A minibinder for a GntR-type protein, one replacement at a time

The starting design is a 77-residue minibinder that rests its second and fourth helices against a mostly helical patch of its target, an HTH gntR-type domain-containing protein from Actinomycetes. All structures and binding outcomes here are computed, and none is measured in a lab.

The target, possibly one domain of the full protein: MEWDPLRSRWEQVHEVITARIRAGTYPPGQRIPSLLDIQAEFGIANVTARKVLVKLREDGLVVSPPGMGTFVVRELPPETD

The starting design: GMTTAEQVRQILDDYKNAKKNGASDKVIKEKADKMHDAVDELEADPEALRKSRELRALKDELIFLLDDREGFLERKQ

Backbone model:
Amino acid sequence: MEWDPLRSRWEQVHEVITARIRAGTYPPGQRIPSLLDIQAEFGIANVTARKVLVKLREDGLVVSPPGMGTFVVRELPPETD
Amino acid sequence: GMTTAEQVRQILDDYKNAKKNGASDKVIKEKADKMHDAVDELEADPEALRKSRELRALKDELIFLLDDREGFLERKQ
């Protein structure tokens, strides 16, 4: 991935994963790539990948049941919020 | 651009000073985002980390402060 130097790496990764969720690459109810998968794909540190997951959860796009991984919500919230 | 111990110390100090001086949430976030990028760059250079105890210690401190900021450190009392 080619980084935009004017924005933090975690924000750029969050943007990519959000776009994949909304395009249906990760459909509602399905698992998204794991923390380790995100680190490997984007070349970011564990703490940075965790920041991405936190933001996705805050956005209401995913849920992370304990021990089960992270899943796209069944009904996606509107993009305007 | 290579991440040096001097650059990482400056990034750490900028964050710590912003918090100490009561900077706005926006400014503190900007400093934290630079700390994330610093960890990412350090981990992309495992050779530098293997050769420098100082860089490993600085990386550990960056990670600690970022975990603290996000509330990942439940035992911080």

Binder helix 2 meets the target stretch from S8 to E11, along with I44, A45, V47, T48 and K51. Helix 4 lies against target V47, R50, K51 and V54. Each round makes a replacement in the working design, the best so far, and is judged against it.

The first round is E70P, in helix 4, where the glutamate leans on target K51 and forms a salt bridge with it. For this variant, the predicted strength of binding shrinks sharply. No reliable bound arrangement emerges. Proline lacks the backbone NH that a helix uses for hydrogen bonding, so it may distort helix 4 as well as give up the contact.

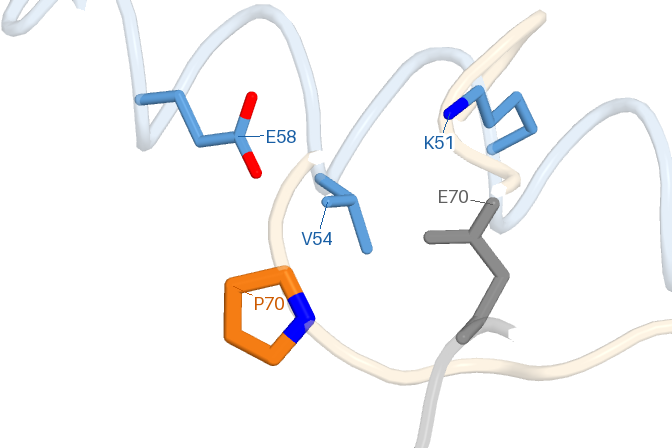
E70P is laid onto the earlier design's pose, with the old side chain gray, the new one orange, and target K51, V54 and E58 blue. Each close-up shows one of several predicted models, with close polar atoms joined by dashes; the discussion ignores those that don't recur across predictions.

H36S changes a helix 2 histidine that nestles against target W10, V47 and K51 and hydrogen bonds to T48. Carrying H36S, the binder is predicted to interact far more weakly than the working design. Its position on the target becomes uncertain. Serine can hydrogen bond, but is probably too short to fill the ring's space.

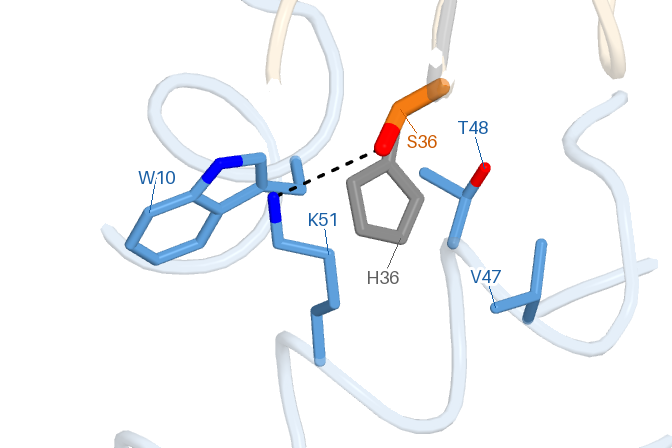
H36S is shown with target W10, V47, T48 and K51.

G1S alters the binder's first residue, which sits in a loop and makes no lasting contact with the target. So here's the deal with this variant: it is predicted to bind better, and it becomes the working design. The serine has no steady partner on the target either, so the contacts don't explain the gain.

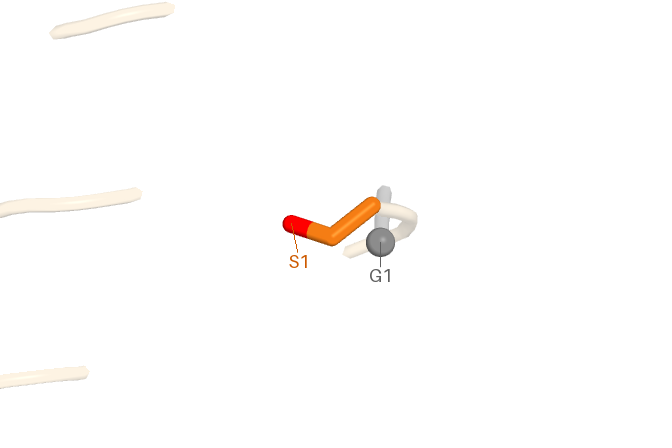
G1S is shown with no target residue close enough to draw.

K29G replaces a helix 2 lysine that forms a salt bridge with target E11. The short version: much worse predicted binding. The variant cannot be placed with confidence. Glycine removes the charge pair and tends to loosen helices, and either effect could be responsible.

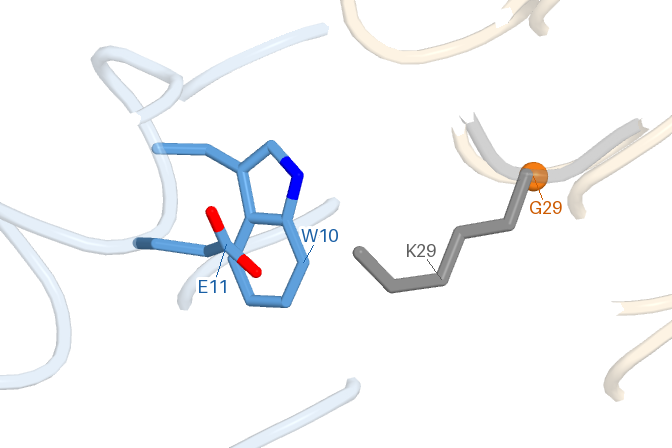
K29G is laid onto the earlier pose beside target W10 and E11.

Next is L66V, at a helix 4 leucine that rests against target V47. Predicted affinity for the target: greatly worsened. There is no dependable complex to inspect. Valine is still hydrophobic, but it is shorter and less comfortable in a helix, so it may fail to reach the surface that leucine covers.

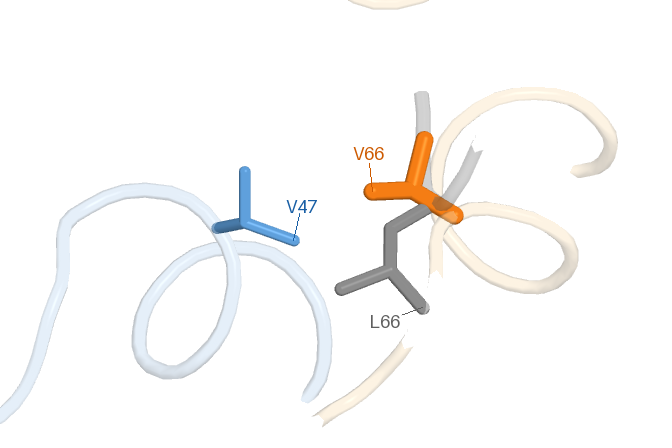
L66V is shown with target V47.

D33T changes a helix 2 aspartate that touches target S8 and W10, hydrogen bonds to W10, and sits near the like charge of E11. For this variant, the computed strength of binding falls steeply. Threonine keeps the hydrogen bond but loses the packing. The salt bridges from binder K29 to target E11 and from binder E41 to target R9 also go, as does the packing of binder D37 against that arginine. Aspartate's fit seems to help seat the whole helix, outweighing any repulsion.

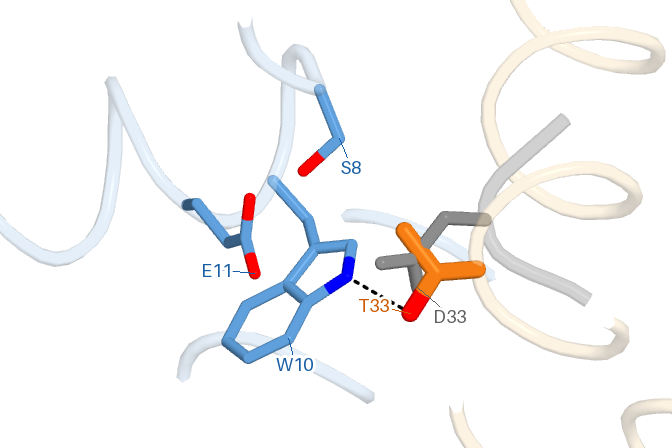
D33T is shown with target S8, W10 and E11.

D40W also falls in helix 2. This aspartate tucks against target R9, I44 and T48, and hydrogen bonds to T48 and the backbone of A45. With D40W, the modelled interaction is far weaker than the working design's. No clear docking position remains. The large indole probably crowds the site, and it cannot accept hydrogen bonds as a carboxylate does.

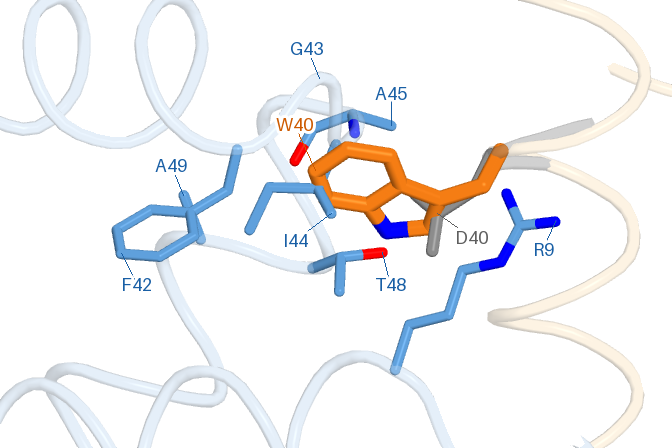
D40W is laid onto the earlier pose among target residues including R9, I44, A45 and T48.

D67F replaces the helix 4 aspartate that forms a salt bridge with target R50. Here's the deal: the variant is expected to bind much worse. The phenylalanine does lie against target V47 and R50, but the salt bridge is gone, and binder D37 loses its packing with target R9. The new nonpolar contact apparently cannot make up for the charge pair.

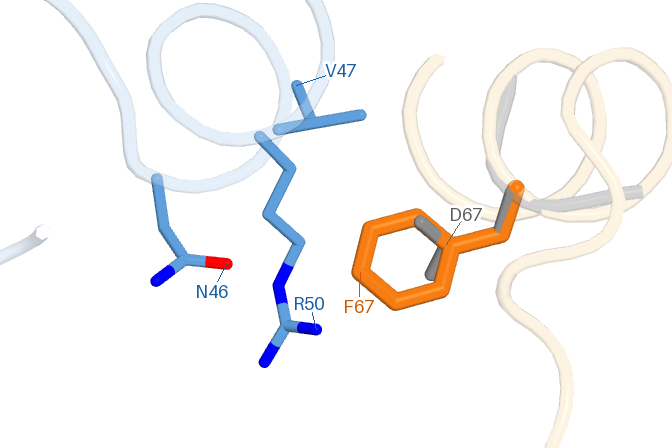
D67F is shown with target N46, V47 and R50.

E70S returns to the binder glutamate that touches and pairs with target K51. In short, the prediction is far worse binding. The binder has no well-defined placement. Serine is small and polar, so it probably gives up the contact with the lysine while offering little in exchange.

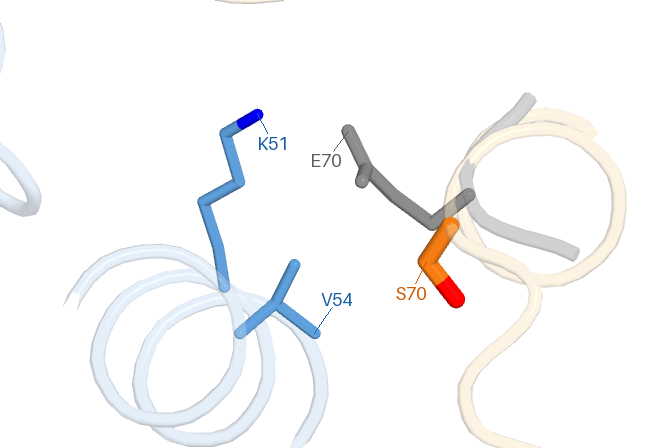
E70S is shown with target K51 and V54.

H36Q puts glutamine in place of the histidine that sits among target W10, V47 and K51 and bonds to T48. Computed affinity: much worsened. No trustworthy complex results. Glutamine has more reach than serine and can also hydrogen bond, which suggests that the flat shape of the histidine ring matters too.

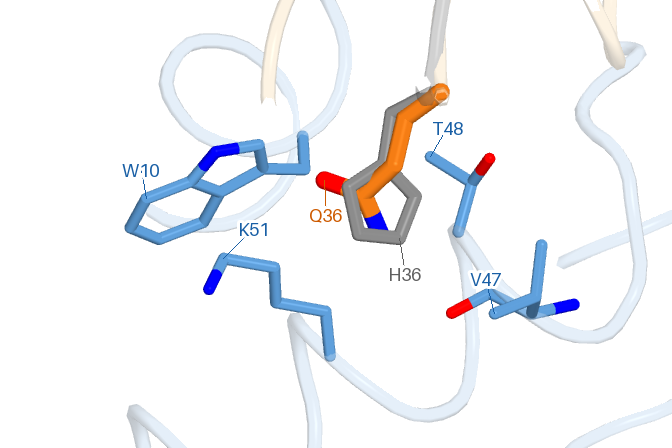
H36Q is shown with target W10, V47, T48 and K51.

D40L swaps out the aspartate that hydrogen bonds to target T48 and the A45 backbone. For this variant, the predicted strength of binding drops a long way. How it would sit is unresolved. Leucine is branched like aspartate and far smaller than tryptophan, so the likely problem is the loss of the oxygens that accept those bonds.

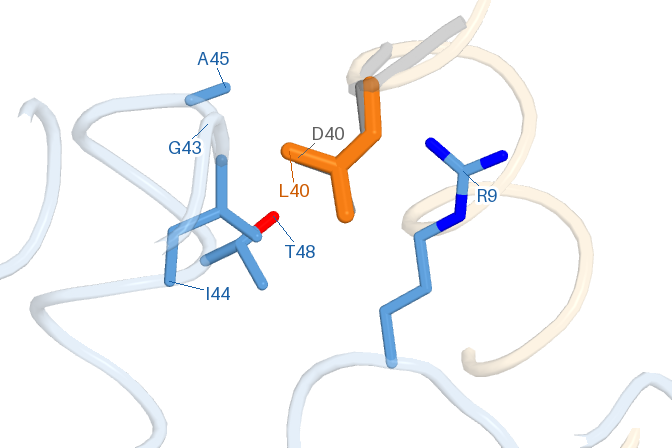
D40L is laid onto the earlier pose near target R9, G43, I44, A45 and T48.

F72P changes a helix 4 phenylalanine that, in the working design, lies against target V47, R50 and V54. Carrying F72P, the binder forms a far weaker predicted interaction. It finds no convincing seat on the target. Proline may well disrupt the helix, so this round alone says little about the value of the ring.

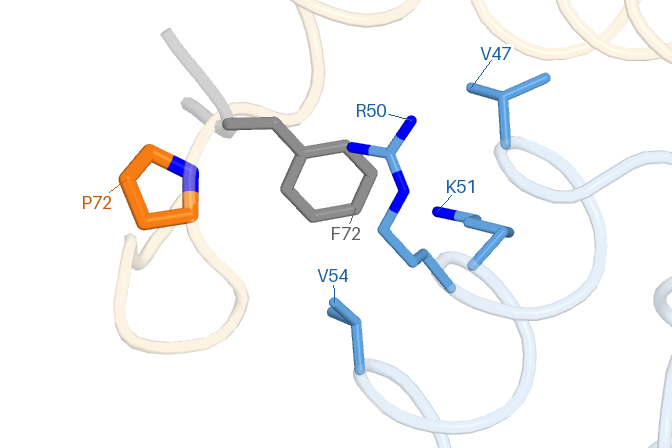
F72P is laid onto the earlier pose near target V47, R50, K51 and V54.

D40E adds a methylene group to the aspartate lodged among target R9, I44, A45 and T48. Here's how it goes: the variant is predicted to bind far worse. Its bound geometry is uncertain even though the charge is unchanged. Together with tryptophan and leucine, this suggests that the site needs a carboxylate held at just the distance aspartate provides.

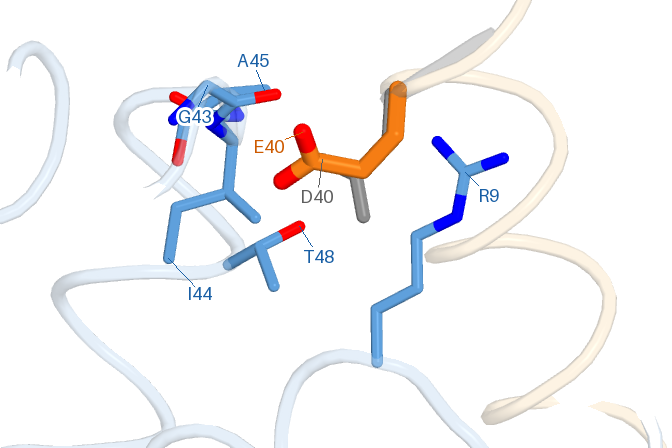
D40E is laid onto the earlier pose near target R9, G43, I44, A45 and T48.

F72V revisits the phenylalanine lying against target V47, R50 and V54. The short version: better predicted binding, and the working design becomes G1S+F72V. Valine makes no consistent contact with the target, and binder E70 stops packing against target K51. Lost contacts don't explain a gain, though a smaller side chain might let helix 4 settle more comfortably. The ring appears dispensable, which points to the backbone as proline's problem here.

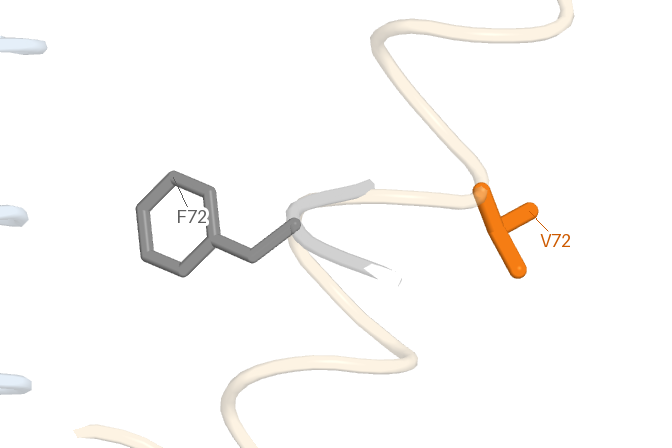
F72V is shown with the old binder laid onto the new pose and no target residue close enough to draw.

E70L replaces a glutamate that now only grazes target V54. Predicted affinity for the target: greatly improved, making G1S+F72V+E70L the working design. Leucine settles against target V47, R50 and K51. Further along the helix, binder L73 and E74 gain contact with target V54, and E74 forms a salt bridge with target R50. Meanwhile, packing is lost between binder H36 and target W10, and between binder V39 and target V47.

Arginine and lysine carry their charges on long hydrocarbon stems, and beside a valine those stems can form a greasy patch. Leucine plausibly covers this patch while supporting the helix, which serine and proline do poorly. Those two were tried with binder F72 still present, however, and leucine only after its replacement, so the gain may depend on that background.

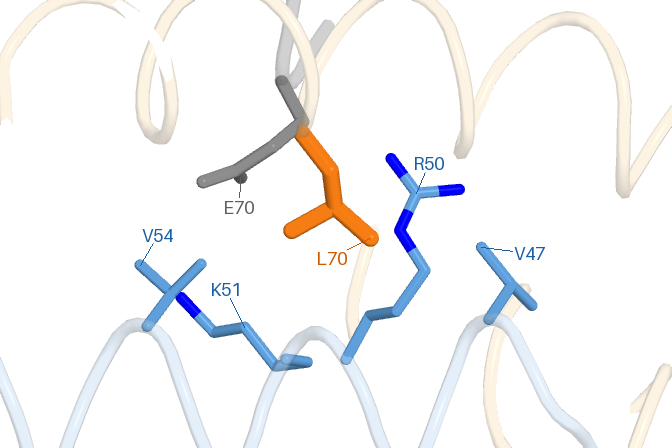
E70L is shown with target V47, R50, K51 and V54.

Y15F removes the hydroxyl from a helix 1 tyrosine that has no regular contact with the target. For this variant, the modelled strength of binding shrinks greatly. Phenylalanine also stays out of the interface, yet binder K29 loses its salt bridge to target E11, binder H36 its hydrogen bond to target T48, and binder L70 its contact with target V47. The effect looks indirect, and perhaps the hydroxyl helps hold the binder's helices in position.

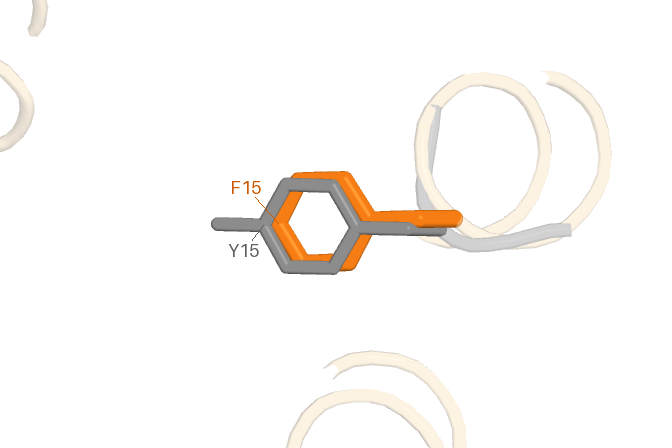
Y15F is shown with no target residue close enough to draw.

L66Y puts an aromatic ring where leucine meets target V47. With this replacement, the computed interaction is much weaker than the working design's. The variant has no settled position on the target. If valine is too short here, tyrosine is probably too bulky, suggesting a close fit around leucine.

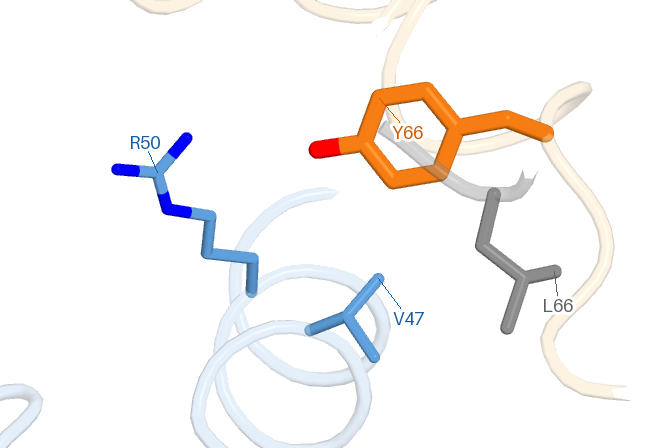
L66Y is shown with target V47 and R50.

H36K replaces the histidine, which now touches target V47, T48 and K51 and still hydrogen bonds to T48. So here's the deal with this variant: it is expected to bind far worse. No credible arrangement emerges. Lysine would bring a positive charge near target K51 and, like serine and glutamine, it lacks the compact ring that seems to suit this spot.

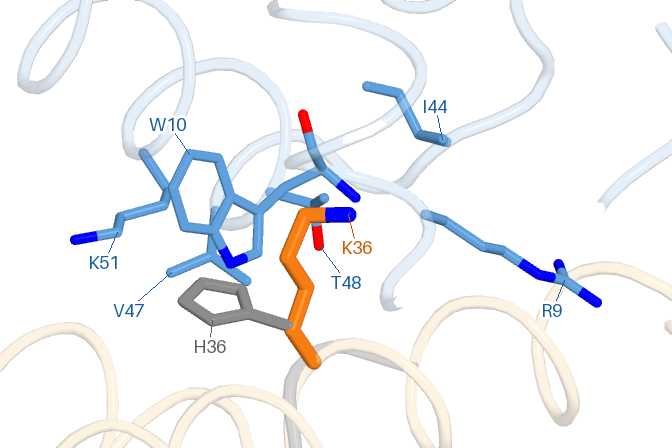
H36K is laid onto the earlier pose among target residues including W10, V47, T48 and K51.

The best design of the series is G1S+F72V+E70L, which has a confidently modelled interface and is predicted to bind far better than the start. In this complex, the binder's terminal Q77 also rests against target V54 and R57, hydrogen bonding to R57 and to the backbone of V54.

Its sequence: SMTTAEQVRQILDDYKNAKKNGASDKVIKEKADKMHDAVDELEADPEALRKSRELRALKDELIFLLDDRLGVLERKQ

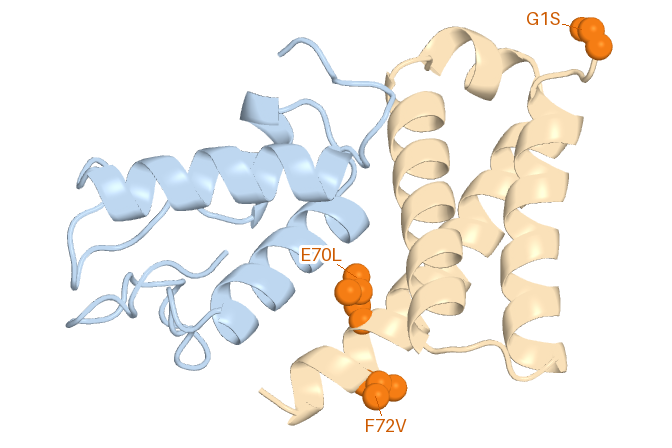
The whole final complex has the target in pale blue, the binder in pale orange, and the side chains that differ from the start as orange spheres.

So what does this target want from a binder? On helix 2, the predictions favor closely fitted polar side chains: an aspartate at 40 for target T48 and the A45 backbone, a histidine at 36 against target V47, T48 and K51, an aspartate at 33 beside target S8 and W10, and a lysine at 29 to pair with target E11. Even a replacement that keeps the charge, such as D40E, can be costly.

On helix 4, they favor leucines at 66 and 70 for the patch around target V47, with acidic residues at 67 and 74 pairing with target R50, although 74 is never varied. Valine is preferred to phenylalanine at binder position 72, and away from the interface, serine is favored at 1 and tyrosine at 15. The predictions argue against proline or glycine at the helical positions tried, against resizing the side chain at 66, and against trading the aspartates at 40 and 67 for hydrophobic bulk.